Scientist: The target is 4-diphosphocytidyl-2C-methyl-D-erythritol kinase from Bacillales: MDNQVWGIILAAGFSRRMGEPKLLLPYKGKSLIRHTLDECLKSHLDGMIVVVNPKIKNLVEESQIEGVNEVILNDFSNEGMSTSVKLGLQSLPDSVQAAVFLLGDQPLMTSREVNQIIKDYHRQPNCSIIQAKYEDGMGHPVLFKRNMFPHLLKISGDEGGKSVISKFKEHVYYSEMDKQVIPDIDTQEDYKLLIDGE

The starting design is a 76-residue minibinder: MEPLSPEVLEILREAIERGRPEEALADPAIMRYLWERYGAEVFPELETEDELRDYLLKDFGEWFVREALREAEAAQ

A model of the two together, with the target as the first chain:
């Protein structure tokens, strides 16, 4: 079947404000990355790949679980998020018509958000981008149809897909999530707030 | 834009099968197709097909070559 939707989990970023390896920090009995992966595995994604920093040996092993189609090693992650986006896109099979980008440092993301994005992708044939819209802002997941891949392959630096979303904003459908934006875990304070809220 | 001829499609397939998809970028009809498909929209800063070929040889050429074959086969 030619109309597959795959997830690309971005998990290779530098932790400039927090000591590596933040994605391996425990929360409710699992690493932060496992929360994200487990929710993606519960979703309607047809496949998923994870882009990781290979210098973090335990992160590679933690990402190699049943249901993850491929773990991609990004040796150039220090050059910015764009390198991870490009590696993820280049690894997708030809059957994939849309990619959903997800952040490995959002352990509170659930399959509900991913499934809403996939549902809206199927119901919005005239849009090229499906972006999560929360009560207090825009965020992930973000779906790009294959016709956006050439534009994403051109980005640079630490920009993810924001420049492409801005350039093609007339082709964006906003999936309403009816909740507050999902926090990134970027700093020790972010992590403390996360575990204190247990 | 003009569809790729069966002869040019075979050049694409053979380059990909050899594991050297970038060699397809030497073909003028393939480069014309890529330029018409992507030049104005994706690479507006480039002025010529040769500039696009040079860019693709440095970065991502394989993806664009495989995508050209995928699009051509989907249209059949």
């Amino acid at each position: 079947m030619d109309n597959q939707v795959w997830g690309i989990i971005l998990a290779a970023g530098f932790s400039r404000r927090m000591g590596e390896p933040k994605l391996l920090l425990p929360y409710k009995g699992k690493s932060l990355i496992r929360h994200t992966l487990d929710e993606c595995l519960k979703s309607h994604l047809d496949g998923m790949i994870v882009v990781v920093n290979p210098k973090i040996k335990n992160l590679v092993e933690e990402s190699q679980i049943e249901g993850v189609n491929e773990v991609i090693l990004n040796d150039f992650s220090n050059e910015g998020m764009s390198t991870s986006v490009k590696l993820g896109l280049q690894s997708l099979p030809d059957s994939v018509q849309a990619a959903v980008f997800l952040l490995g440092d959002q352990p509170l993301m659930t399959s509900r958000e991913v499934n809403q994005i996939i549902k809206d992708y199927h119901r919005q044939p005239n849009c090229s981008i499906i972006q999560a819209k929360y009560e207090d802002g825009m965020g992930h997941p973000v779906l790009f149809k294959r016709n956006m891949f050439p534009h994403l392959l051109k980005i640079s630096g630490d920009e993810g897909g924001k420049s492409v979303i801005s350039k093609f904003k007339e082709h964006v459908y906003y999936s309403e999530m009816d909740k507050q934006v999902i926090p990134d875990i970027d700093t020790q304070e972010d992590y403390k707030l996360l575990i204190d809220g247990e | 834009m003009e569809p790729l001829s069966p002869e040019v499609l075979e050049i694409l397939r053979e380059a990909i099968e050899r594991g050297r998809p970038e060699e397809a970028l030497a073909d003028p009809a393939i480069m014309r197709y890529l330029w018409e498909r992507y030049g104005a929209e994706v690479f507006p800063e480039l002025e010529t097909e040769d500039e696009l070929r040079d860019y693709l040889l440095k970065d991502f050429g394989e993806w664009f070559v495989r995508e050209a074959l995928r699009e051509a086969e989907a249209a059949q």

How does it sit on the kinase?

Colleague: Every structure and every effect on binding here is a computational prediction, not a measurement. The binder's Y38, V42, W63 and F64 gather around the target's P150, with W63 also reaching F149 and L153. Beside this hydrophobic patch, binder E45 and E67 form salt bridges with target K154 and R146, respectively.

Scientist: In what direction, if any, would E67Y move binding, given that the glutamate pairs with target R146?

Colleague: Predicted binding stays about level, so the starting design remains the baseline. The tyrosine rests against target R146 and P150, while binder E71 takes up a salt bridge with R146, which may compensate for the lost charge. Binder Y38 loses touch with P150, and F60 with target K86 and Q90.

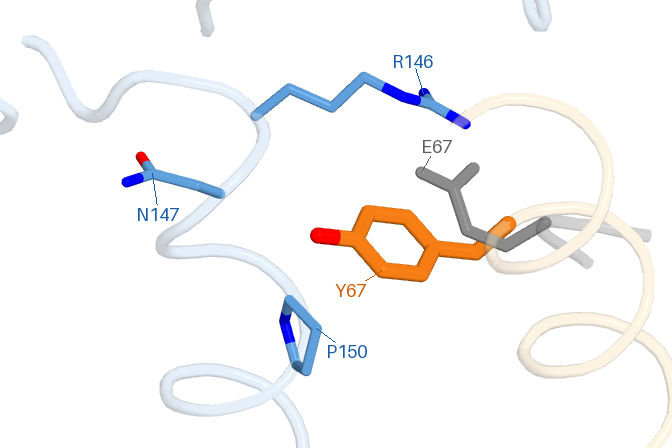
E67Y near target R146, N147 and P150, with the old side chain gray, the new one orange and target residues blue. Each close-up shows one of several predicted models, with close polar atoms joined by dashes; some don't hold up in repeat predictions, and the text doesn't count them.

Scientist: How's binding affected by F60Y with E67L? F60 lies against target K86 and Q90, and E67 bridges to R146.

Colleague: Very negatively, in the prediction. The variant has no reliable placement. Leucine cannot form the salt bridge, which may matter, but its effect can't be separated from the tyrosine's.

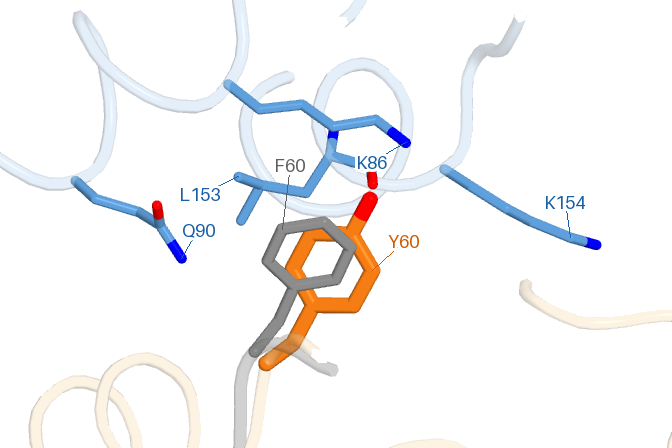
F60Y overlaid on the baseline pose, near target K86, Q90, L153 and K154.

Scientist: Which direction does binding move with F60G and W63Y? F60 meets target K86 and Q90, while W63 covers F149, P150 and L153.

Colleague: Steeply downward, as modelled, with no dependable pose. A smaller ring may cover the hydrophobic patch poorly, and glycine may loosen the binder's loop.

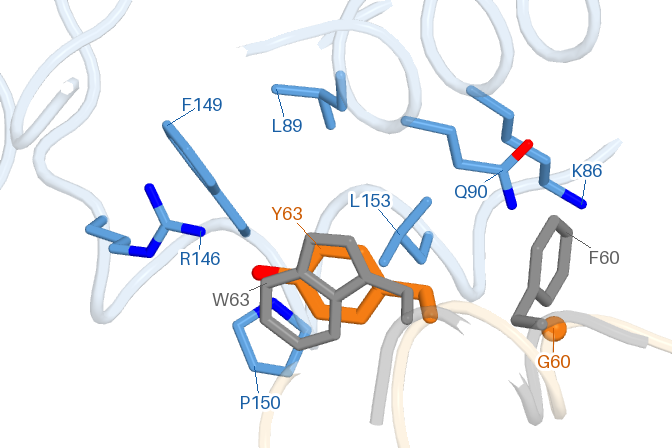
W63Y and F60G near target K86, Q90, F149, P150 and L153.

Scientist: Could you help me understand how V42R with P44Y affects recognition? V42 sits against target P150 and H151 and has a backbone hydrogen bond to K154, which P44 only grazes.

Colleague: Predicted recognition suffers badly, and the binder's position becomes uncertain. A long, positive arginine plausibly fits poorly in a compact site near a lysine, though losing the loop's rigid proline could also contribute.

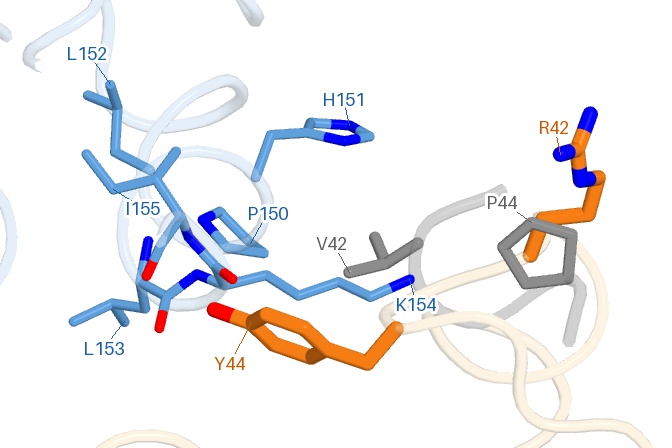
V42R and P44Y overlaid on the baseline pose, near target P150, H151 and K154.

Scientist: The binder's loop residue F43 leans on target K154. In what direction, if any, would F43W move binding?

Colleague: Downward, by the prediction. Tryptophan still leans on K154, so the contacts don't explain the drop. Perhaps the loop accommodates the larger ring less easily.

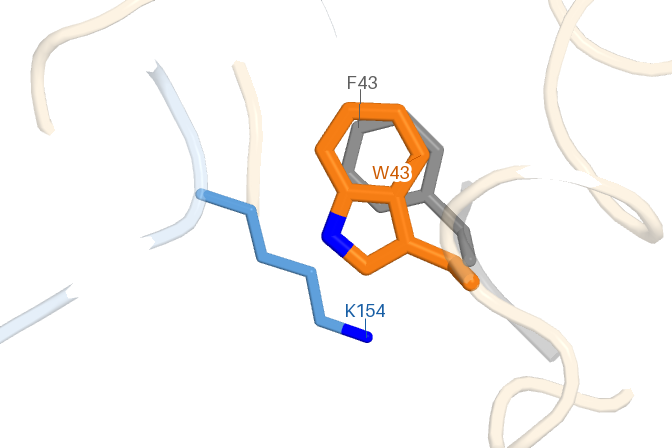
F43W beside target K154.

Scientist: F64, in the binder's fifth helix, touches target P150. How's binding affected by F64D?

Colleague: Computed binding falls sharply, and no credible pose emerges. Aromatic rings pack well against proline, whereas aspartate is costly to shield from water, so this spot probably needs a nonpolar surface.

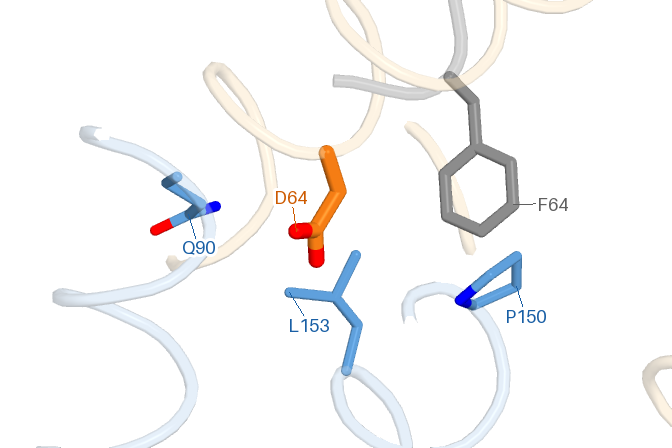
F64D overlaid on the baseline pose, near target Q90, P150 and L153.

Scientist: Which direction does binding move with Y38S, E45R, Y55T and D59S? Y38 contacts target P150 and E45 pairs with K154, while Y55 and D59 just brush K154 and K86, respectively.

Colleague: Far downward in the prediction, leaving no trustworthy contacts to inspect. Reversing the charge opposite K154 and removing a ring from P150 are both plausible causes, but neither is isolated.

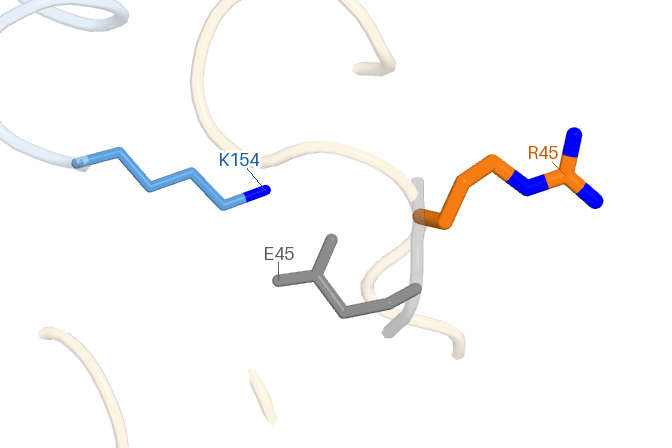
E45R overlaid on the baseline pose, beside target K154.

Scientist: I wonder what E41R with V42I does to recognition. E41 hydrogen-bonds to target H151 and has a backbone hydrogen bond to K167, and V42 meets P150, H151 and K154.

Colleague: Modelled recognition suffers greatly, and the pose is unresolved. Arginine may be unwelcome on this lysine-bearing surface, or isoleucine's extra carbon may crowd a snug site.

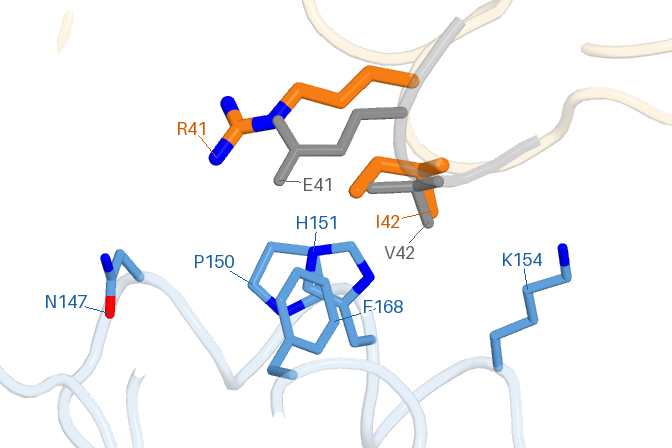
V42I and E41R near target N147, P150, H151, K154 and F168.

Scientist: Y38, in the binder's third helix, rests on target P150. In what direction, if any, would Y38F move binding?

Colleague: Upward, as predicted binding goes, and this variant becomes the baseline. Phenylalanine keeps the P150 contact. The ring seems to be the useful part, and dropping the hydroxyl may make it easier to bury.

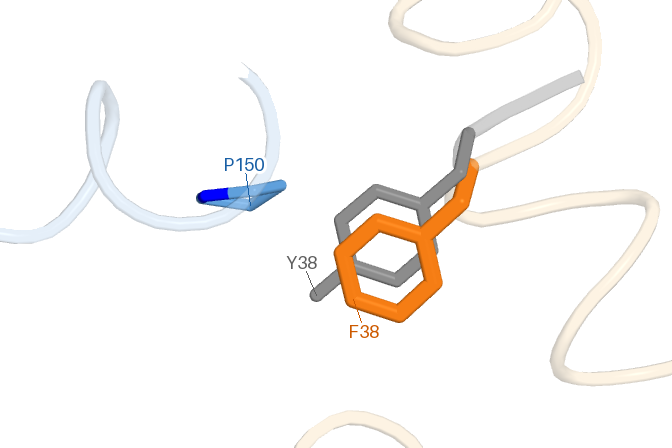
Y38F beside target P150.

Scientist: How's binding affected by F38S, V42I, E45Q and Y55W together? F38 touches target P150, V42 spans P150, H151 and K154, E45 pairs with K154, and Y55 skims L153 and K154.

Colleague: The computed effect is strongly negative, with no convincing placement. Losing both the ring and the negative charge could explain it. V42I again appears in a poor variant, but it never appears alone, so its role is unclear.

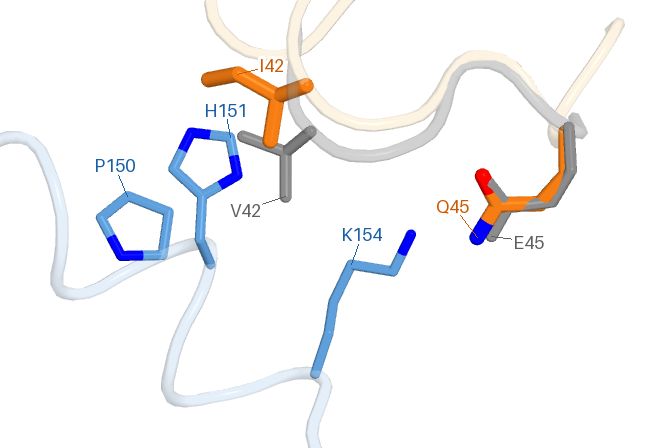
V42I and E45Q overlaid on the baseline pose, near target P150, H151 and K154.

Scientist: Which direction does binding move with E23L, A26E, E36A and F60S? The first three positions are helical and have no consistent target contact. In this baseline, F60 lies against target K86, Q90 and L153.

Colleague: Upward in the prediction, so all four mutations join the baseline. S60 hydrogen-bonds to Q90, while binder V42 loses its contact with H151. A small polar residue may suit this polar edge, but the other mutations could be helping through the binder's own fold.

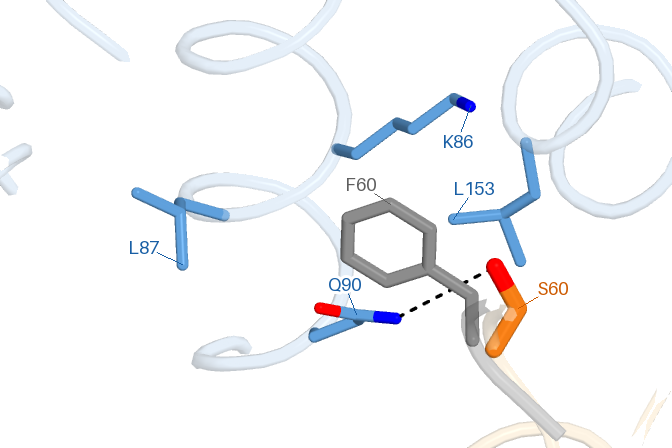
F60S near target K86, L87, Q90 and L153.

Scientist: Help me understand how R20K, Y55F, S60V and R66K affect recognition. Neither arginine has a lasting target contact, Y55 grazes target L153 and K154, and S60 has that bond to Q90.

Colleague: Predicted recognition looks essentially the same, so the baseline stays. F55 now packs against K154, and V60 against Q90 and L153. Target H151 regains contact with binder V42 but loses its hydrogen bond to E41. The added packing may simply offset the lost hydrogen bonds.

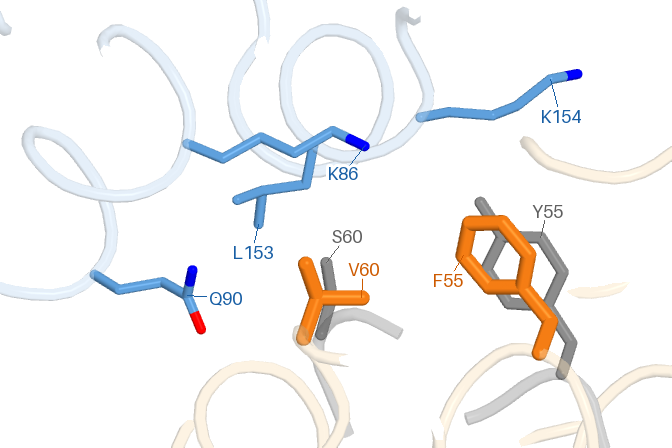
S60V and Y55F near target K86, Q90, L153 and K154.

Scientist: In what direction, if any, would M1P with E73R move binding? One is at the binder's N-terminus, the other in its fifth helix, and neither steadily touches the target.

Colleague: Modelled binding moves upward, and both mutations are carried forward. Neither new residue makes a steady target contact. Binder V42 picks up H151 and S60 loses its hydrogen bond to Q90, but those shifts don't clearly explain the gain. An indirect effect on shape or charge is possible.

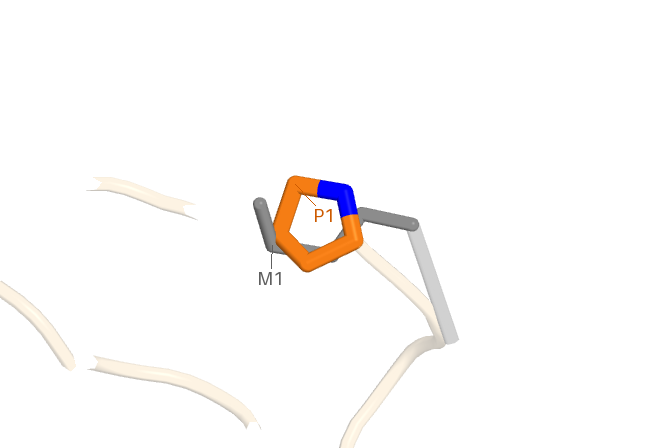
M1P, with no target residue close enough to be drawn.

Scientist: Binder W63 now covers target Q90, F149, P150 and L153. How's binding affected by W63F?

Colleague: Negatively, according to the prediction. Phenylalanine keeps the hydrophobic contacts but no longer reaches Q90. Tryptophan's broader ring system probably fills this surface better, which also fits the poor showing of the variant containing W63Y.

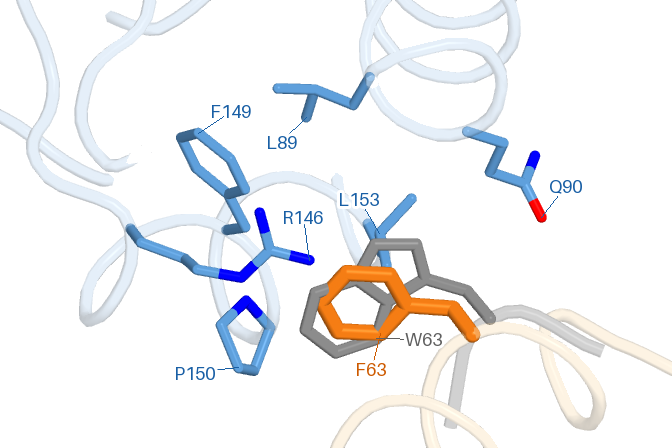
W63F near target Q90, F149, P150 and L153.

Scientist: Which direction does binding move with E67D, at the salt bridge to target R146?

Colleague: Downward, as computed. Aspartate keeps the bridge, and binder S60 even gains a hydrogen bond to Q90 and contact with L153, so the contacts alone don't account for it. The shorter side chain may reach R146 with poorer geometry.

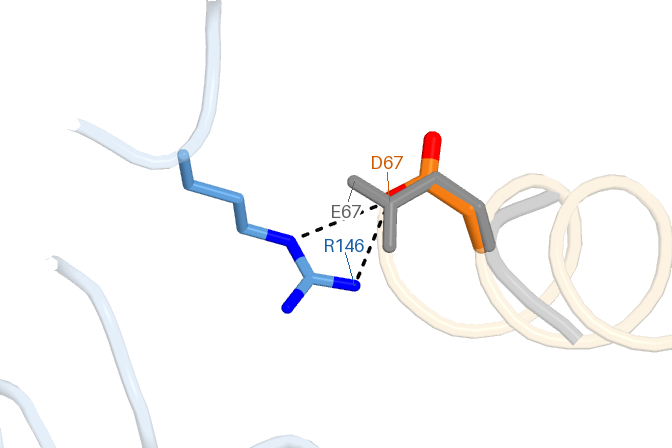
E67D beside target R146.

Scientist: I wonder how recognition responds to E67F, replacing that same partner of target R146.

Colleague: Predicted recognition suffers severely. Phenylalanine lies against R146 without a salt bridge. Binder E41 gains contact with H151, and R70 gains a hydrogen bond to the backbone of target D94. Unlike in E67Y, E71 gains no replacement bridge, which may explain the difference, although the two variants come from different baselines.

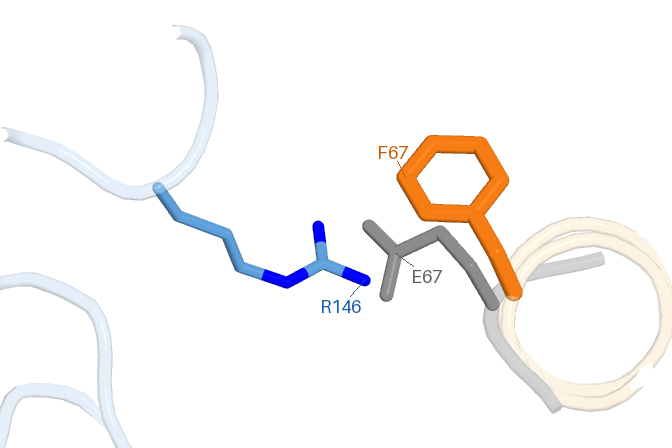
E67F beside target R146.

Scientist: Which design comes out best overall?

Colleague: The one carrying M1P, E23L, A26E, E36A, Y38F, F60S and E73R. It has a confidently modelled interface and is predicted to bind far better than the start. Its sequence is: PEPLSPEVLEILREAIERGRPELALEDPAIMRYLWARFGAEVFPELETEDELRDYLLKDSGEWFVREALREARAAQ

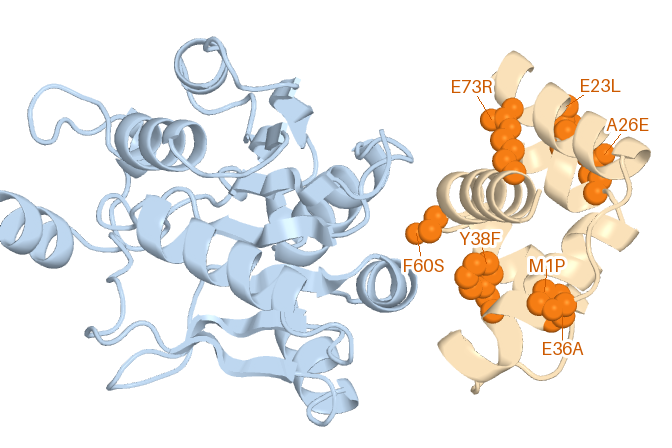
The whole final complex, with the target pale blue, the binder pale orange and side chains that differ from the start as orange spheres.

Scientist: So what does this target want from a binder?

Colleague: The predictions favor a nonpolar cluster around target P150: phenylalanine at binder positions 38 and 64, tryptophan at 63 and, less certainly, a compact valine at 42. Against target K154, they prefer phenylalanine to tryptophan at binder position 43.

Around that cluster, they favor acidic partners for the target's positive residues. In the best design, binder E45 pairs with K154, D59 with K86 and E67 with R146. Only position 67 is varied alone among these, and there glutamate does better than aspartate or phenylalanine. Binder R70 also rests against target D94 and R146, despite sharing the latter's charge, but is never varied. Position 60 seems more forgiving, accepting serine or valine alongside other mutations.

The predictions argue against putting charge into the hydrophobic cluster, shrinking its aromatic side chains, or leaving target R146 without an acidic partner.